# Single-residue replacements in a nanobody against a Myxococcia translational machinery protein

Target, a translational machinery protein from Myxococcia (possibly one domain of it): MALHTVIWIDHSQARIFDFDDESVHEVDVEAPHRHVRSRAAVSGRKEDSSGFFHDVAEKLNADHELLITGPSDAKLGLIKHIHAHHAALVPNIVGVETVDHPSDGQIVAYAKKYFRAADRLR

Starting binder, a nanobody (VHH): EVQLVESGGGLVEAGGSLRLSCVASGLTSSIAAMAWFRQVPGQEREFVSHILWDVGLPYYADSVKGRFTISRDNAKNAMYLQMNELKPDDTAVYYCAATLKGGRFGIRPRNYRFWGQGTQVTVSS

In silico complex, binder last:
């Protein structure tokens, strides 16, 4: 029995869904808010999202196949972060897809369709 | 019809180098990832490397890391494998594999829908 995870991530948050045929479990991670305040040019290095990506990676199941989704480049940032700092998860990443601002139900439905289609012979 | 054509295999002495190429044609959508696998007769296909197409981000099996370099050319729909410091244990048929957007990738052969016919690499001691 294969267990699956879909992550939907943008620069503000990640929604992580662990699921099988019968159940879904959601965990959310929010990006830190400190970088939104106006600053002089001296503060440029505080705009790094690596702490957020670390928090997301720490919530992922190393036993699950991972589908990473999102509307923009945050998903690519997460993938780069996992490659650099969480190498044990890299073999679990099986897909990267652009998905624009779905409801929770929409992302779970998308992921279920994605994993069903990928598992069938053609 | 999606087709993958490998080239660049051959016979080389241990410590030598080869460069493999794979050209994709007949694409119905964008490439998500391409990969190299290798196979010795009587064994299952072994993961060598893959590259995520949009970002050019490579990943390697431990056995080849530091010796092999994967790259791609978006304009030509081509993937390359530079193989340096070749060892007799690298002797195998090397296969190009691909998946298009919406498909799976990763380290398992069954994740990839499209396959080339393979190119032989033989490393003599």

The site spans helical target residues, including Leu76, Lys80, His83, Tyr114 and Ala118, and a stretch running from loop into strand between Ile93 and Glu97. The binder meets the Leu76 to His83 region with its CDR2 loop, and the strand and the Tyr114 region with CDR3. Numbering is sequential along each chain and follows no antibody scheme.

All structures and outcomes are computed predictions, and real binding may differ. Each candidate makes one replacement in the current lead, the best design so far, which at first is the starting binder.

Candidate 1. Phe105Ser replaces a CDR3 ring that lies against target Ile93, Val94, Gly95 and Val96. If this replacement is made, binding is predicted to be poorer. Serine keeps the backbone hydrogen bond to target Val94 and adds one from its hydroxyl, but the ring's packing disappears, as do neighbouring contacts with target Glu97 and Tyr114. An extra hydrogen bond apparently cannot substitute for a broad nonpolar surface.

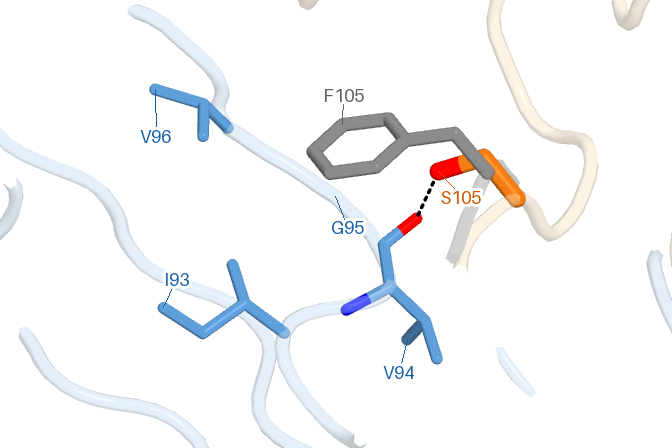
Phe105Ser beside target Ile93 to Val96, with the old side chain in gray, the new one in orange and target residues in blue. In every panel, a dashed line is a polar contact in that particular model; only those that persist from model to model count as bonds in the text.

Candidate 2. Gly102Lys adds a long, positive side chain to a CDR3 residue whose backbone hydrogen-bonds to target Glu97. Versus the current lead, the variant is modelled as the weaker binder. The hydrogen bond remains, but no salt bridge forms, and binder Arg104 loses contact with target Tyr114. A side chain here may disturb the seating of the loop.

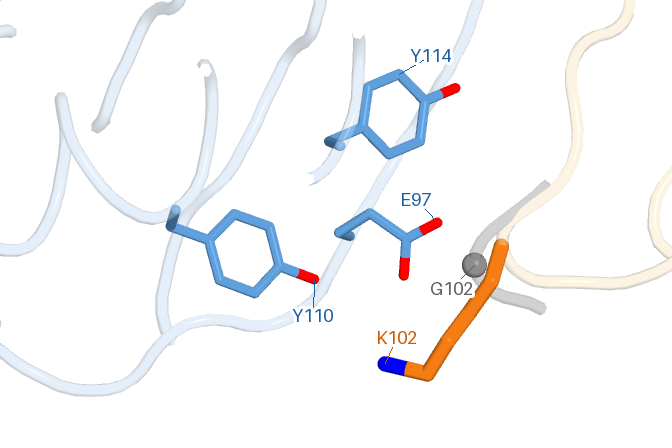
Gly102Lys with target Glu97, Tyr110 and Tyr114.

Candidate 3. Gly103Leu alters the next glycine, whose backbone hydrogen-bonds to target Tyr114. Predicted affinity goes down. Leucine keeps that bond and also reaches target Leu121, so the contacts do not explain the loss. The loop may need a backbone shape that glycine adopts more easily.

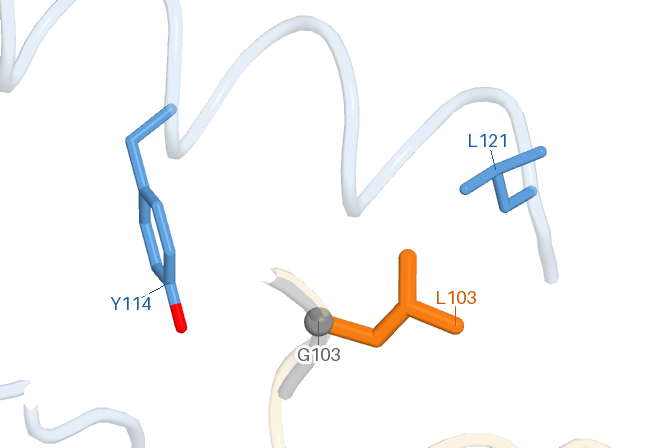
Gly103Leu with target Tyr114 and Leu121.

Candidate 4. Arg104His replaces a CDR3 arginine that forms salt bridges with target Glu65 and Asp119 and rests on Tyr114 and Ala118. The computed effect on binding is an impairment. Histidine retains the packing and hydrogen-bonds to the backbone of target Tyr114, but both salt bridges are gone. Its polar ring seems to offer too little in exchange.

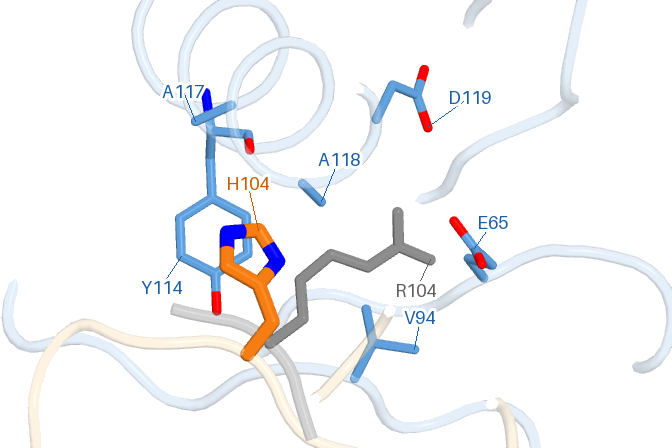
Arg104His with target residues including Glu65, Tyr114, Ala118 and Asp119.

Candidate 5. Arg113Gln removes a positive CDR3 charge lying against the similarly charged target Arg122. The variant is expected to bind on par with the current lead and is not kept. Glutamine touches target Leu121 instead. Any relief from repulsion may be offset by the lost packing, or the position may simply matter little.

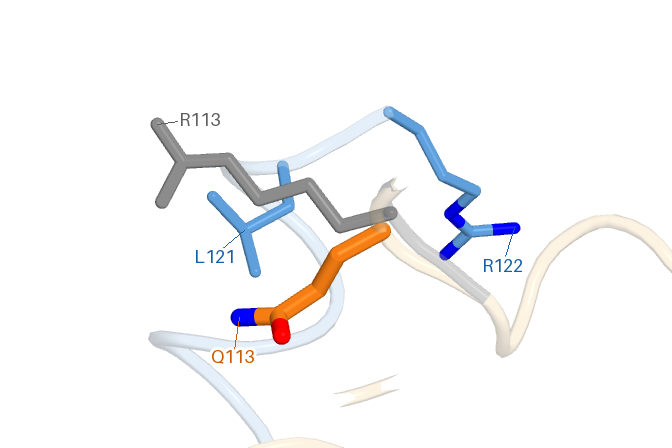
Arg113Gln with target Leu121 and Arg122.

Candidate 6. Tyr59His changes a CDR2 ring that sits against target His83 and Val90. With this replacement, poorer binding is predicted. Histidine keeps target Val90 and exchanges His83 for Pro91. A smaller, more polar ring is plausibly a worse partner for the nonpolar valine and proline.

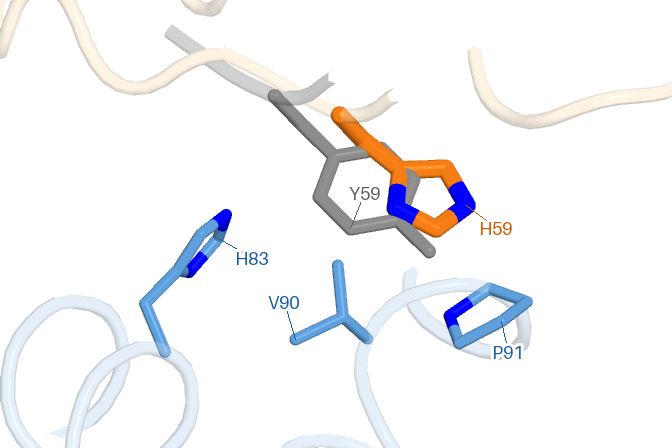
Tyr59His with target His83, Val90 and Pro91.

Candidate 7. Gly103Trp places the largest side chain where the binder backbone bonds to target Tyr114. Against the current lead, this is predicted to be the weaker binder. The bond survives, but tryptophan gains no packing and binder Arg104 comes away from target Tyr114. The added bulk appears to unsettle its neighbour for no return.

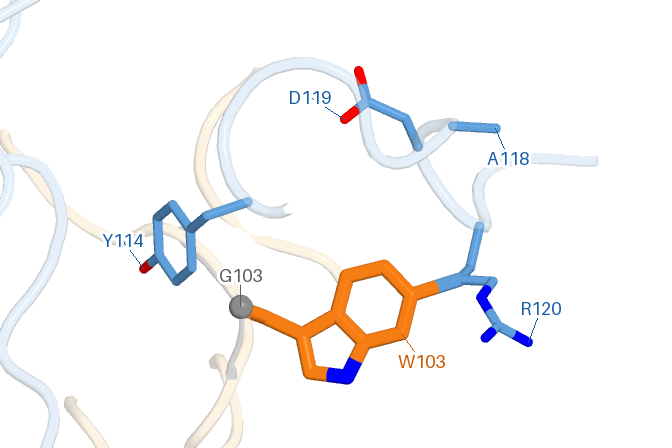
Gly103Trp with target Tyr114, Ala118, Asp119 and Arg120.

Candidate 8. Phe105Trp enlarges the ring covering target Ile93 to Val96, at the residue that pairs with the Val94 backbone. Computed affinity falls sharply. No reliable bound structure emerges, so the new contacts are unknown. The double ring may be too large to fit while the two backbones stay paired.

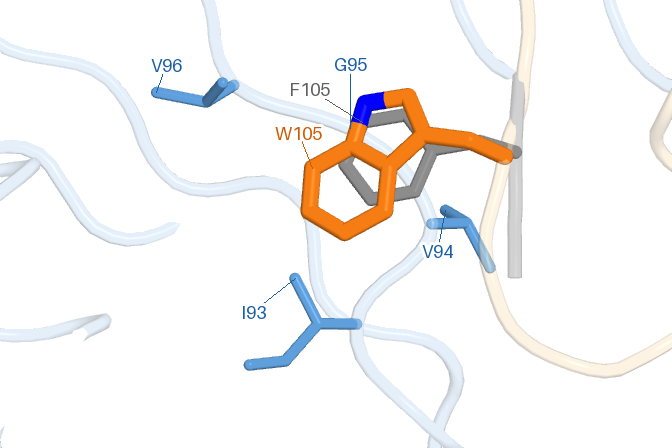
Phe105Trp with target Ile93, Val94, Gly95 and Val96.

Candidate 9. Gly103Ile introduces a branched side chain at the glycine that hydrogen-bonds to target Tyr114. The predicted result is a severe impairment of binding, and the binder cannot be placed with confidence. Isoleucine branches next to the backbone and may restrict the loop even more than leucine or tryptophan does.

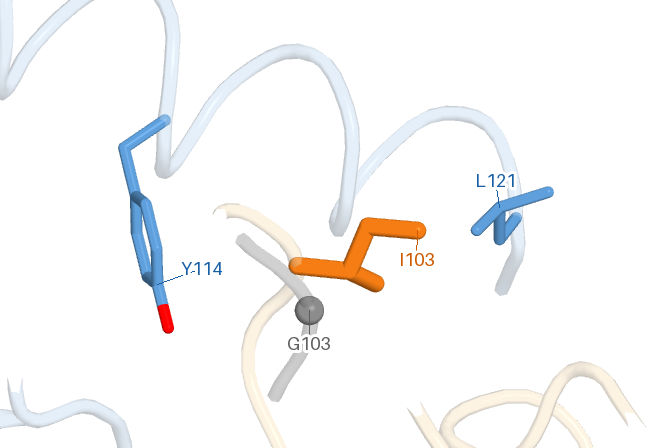
Gly103Ile with target Tyr114 and Leu121.

Candidate 10. Gly102Leu puts a nonpolar side chain on the residue whose backbone bonds to target Glu97. The variant is expected to bind far more weakly than the current lead. Its position on the target is too uncertain to assign contacts. Taken with the lysine result, this suggests that the position needs glycine's small size or flexibility.

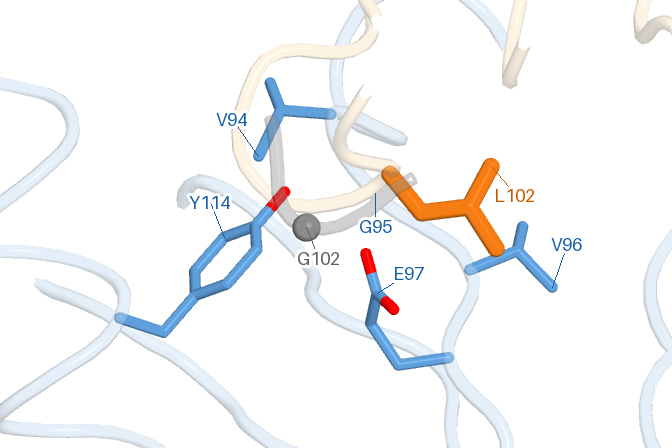
Gly102Leu, laid onto the earlier design's pose, with target Val94 to Glu97 and Tyr114.

Candidate 11. Val55Thr exchanges a methyl group for a hydroxyl on a CDR2 residue touching target Leu76. If this exchange is made, binding is predicted to be much poorer. Threonine still touches target Leu76, while binder Leu57 loses target His83. Since the shape hardly changes, a polar group against leucine is the likely cost, though the contacts only partly explain so large a drop.

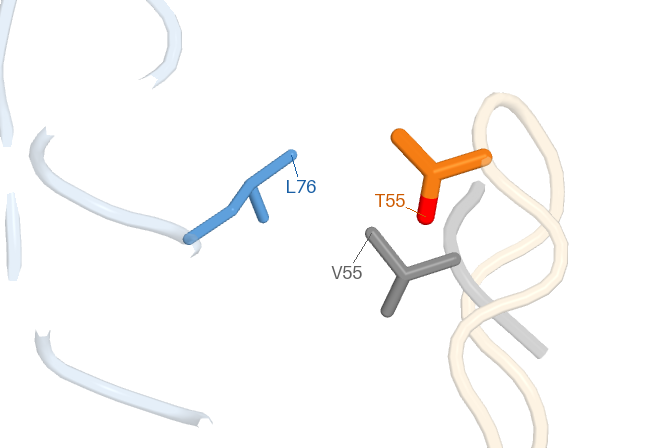
Val55Thr with target Leu76.

Candidate 12. Val55Ile lengthens the same side chain on target Leu76 by one carbon. Versus the current lead, the variant is modelled as the stronger binder, and it becomes the new lead. Isoleucine holds target Leu76 and also reaches Lys80. The gain probably comes from wider nonpolar contact, which the hydrocarbon stem of a lysine can supply.

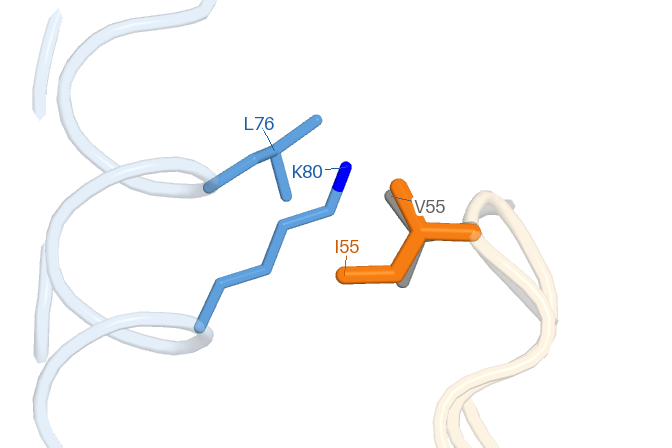
Val55Ile with target Leu76 and Lys80.

Candidate 13. Phe105Tyr, made in the Ile55 lead, adds a hydroxyl to the ring lying on target Ile93 to Val96. Predicted affinity goes up, and the replacement is carried forward. Tyrosine preserves the packing and the backbone bond to target Val94, while binder Leu52 now meets target Ile79. The hydroxyl shows no hydrogen bond to the target, so the benefit may come from a small shift in how the binder sits.

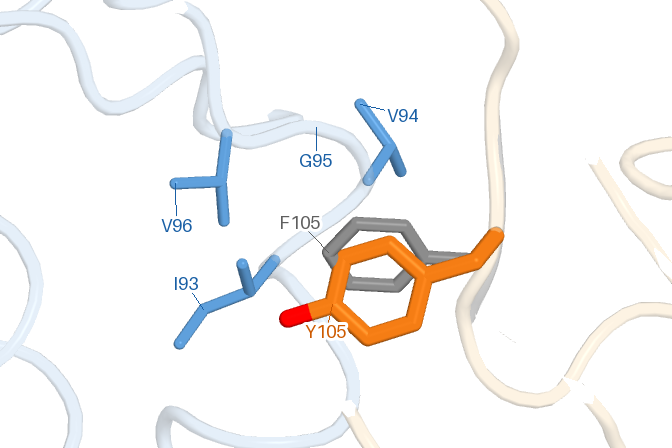
Phe105Tyr with target Ile93, Val94, Gly95 and Val96.

Candidate 14. Arg104Leu replaces an arginine that, in the current lead, forms a salt bridge with target Glu65 and contacts Val94, Tyr114 and Ala118. The computed effect on binding is an improvement, and Leu104 joins Ile55 and Tyr105 in the lead. Leucine gives up the salt bridge, retains the packing and adds target Arg122. It probably suits this largely nonpolar patch well enough to repay the lost charge pair, which histidine, tried in the starting binder, apparently does not.

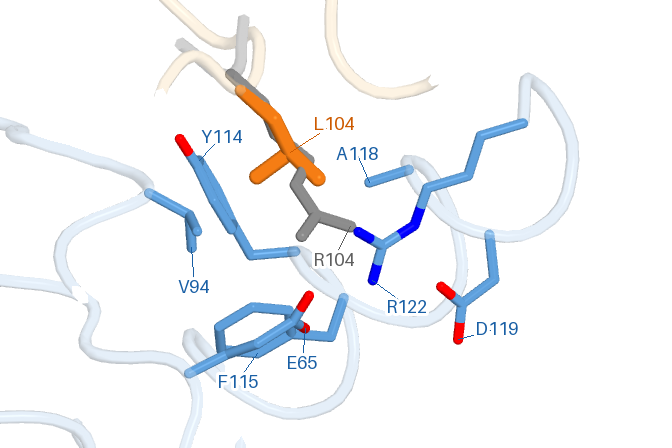
Arg104Leu with target residues including Glu65, Val94, Tyr114, Ala118 and Arg122.

Candidate 15. Tyr59Phe removes the hydroxyl from a ring that now touches target His83, Val90 and Pro91. Binding is expected to match that of the current lead, so tyrosine stays. Phenylalanine keeps target Val90 and Pro91 but loses His83. Histidine at this position has the same partners and fares worse, which suggests that a nonpolar ring matters more than the His83 contact.

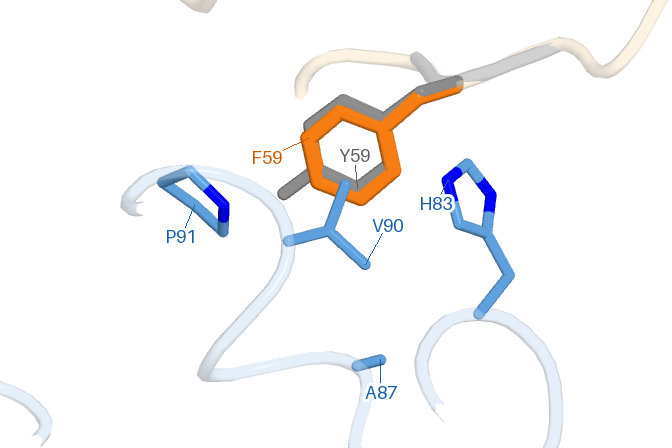
Tyr59Phe with target His83, Ala87, Val90 and Pro91.

Candidate 16. Gly106Thr adds a side chain to a CDR3 glycine that only grazes target Ile93. With threonine in place, binding is predicted to be poorer. The new residue hydrogen-bonds to the backbone of target Val90 and Pro91 and rests against Pro91, so the contacts do not account for the decline. Strain in the loop may outweigh these additions.

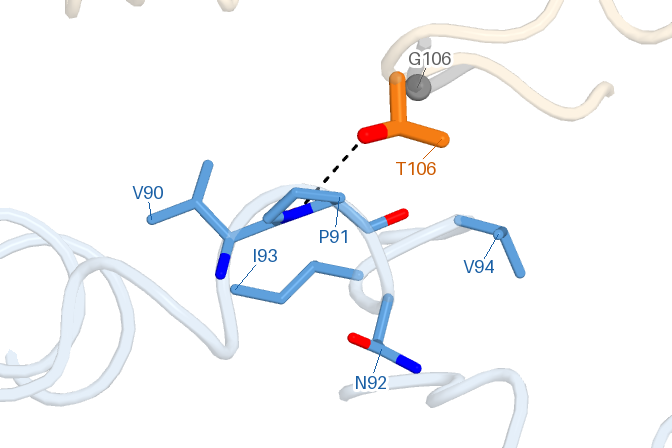
Gly106Thr with target Val90 to Val94.

Candidate 17. Ile55Gln puts an amide where isoleucine contacts target Leu76 and Lys80. Relative to the current lead, this is the weaker binder in the prediction. Glutamine retains only target Leu76. Binder Leu52 and Leu57 both lose target Ile79, and Leu57 also loses target His83. A polar residue seems to loosen CDR2 from the helix, and gains elsewhere, including a salt bridge from binder Arg110 to target Glu65, do not compensate.

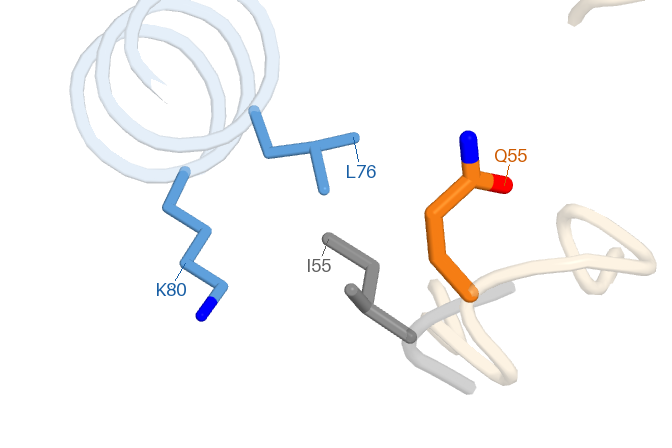
Ile55Gln with target Leu76 and Lys80.

Candidate 18. Gly102Asp introduces an acidic side chain where the binder backbone bonds to target Glu97. Predicted affinity drops steeply. The hydrogen bond persists, but the two negative side chains now lie close together. Their repulsion probably adds to the cost of losing glycine, already suggested by lysine and leucine.

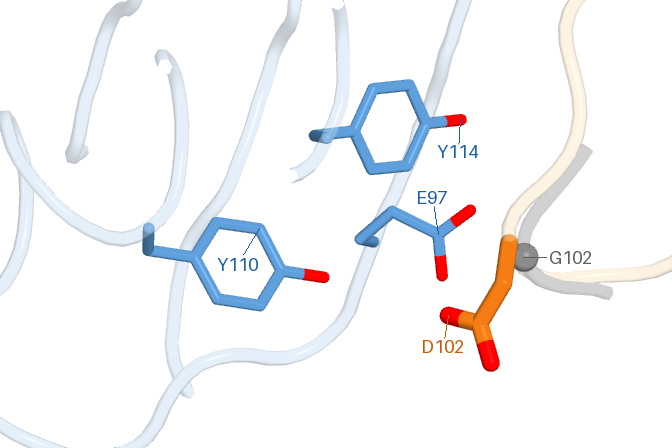
Gly102Asp with target Glu97, Tyr110 and Tyr114.

The best design overall is candidate 14, which carries Val55Ile/Arg104Leu/Phe105Tyr. It is predicted to bind far better than the starting nanobody, and its interface is modelled with confidence.

Final sequence: EVQLVESGGGLVEAGGSLRLSCVASGLTSSIAAMAWFRQVPGQEREFVSHILWDIGLPYYADSVKGRFTISRDNAKNAMYLQMNELKPDDTAVYYCAATLKGGLYGIRPRNYRFWGQGTQVTVSS

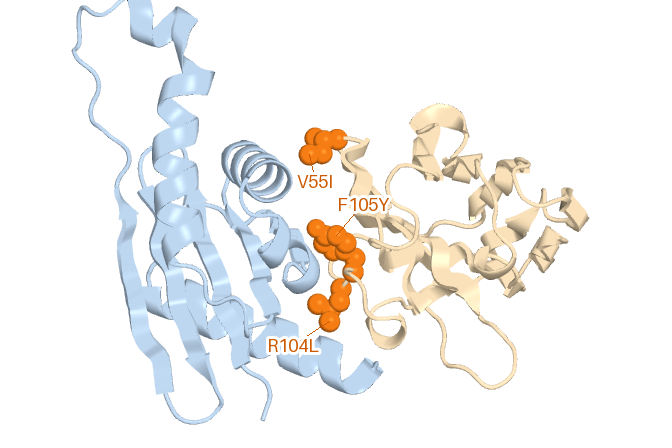
The whole final complex, with the target in pale blue, the binder in pale orange and the Val55Ile/Arg104Leu/Phe105Tyr side chains as orange spheres.

Against this target, the predictions favor closely fitted, mostly nonpolar side chains on two binder loops. In CDR2, position 55 does best with isoleucine against target Leu76 and Lys80, alongside binder Leu52 and Leu57 on the same helical surface. Position 59 accepts tyrosine or phenylalanine over target Val90 and Pro91. In CDR3, leucine is preferred at 104, among target Val94, Tyr114 and Ala118. Position 105 calls for a single aromatic ring, preferably tyrosine, lying along target Ile93 to Val96 with its backbone bonded to Val94.

The predictions also favor keeping binder Gly102 and Gly103, whose backbones bond to target Glu97 and Tyr114, as well as binder Gly106. They disfavor polar residues at binder position 55, histidine at 59 or 104, serine or tryptophan at 105, and a negative charge beside target Glu97. Extra hydrogen bonds or salt bridges alone are a poor guide to predicted binding here, and they appear not to repay lost packing or the replacement of these glycines.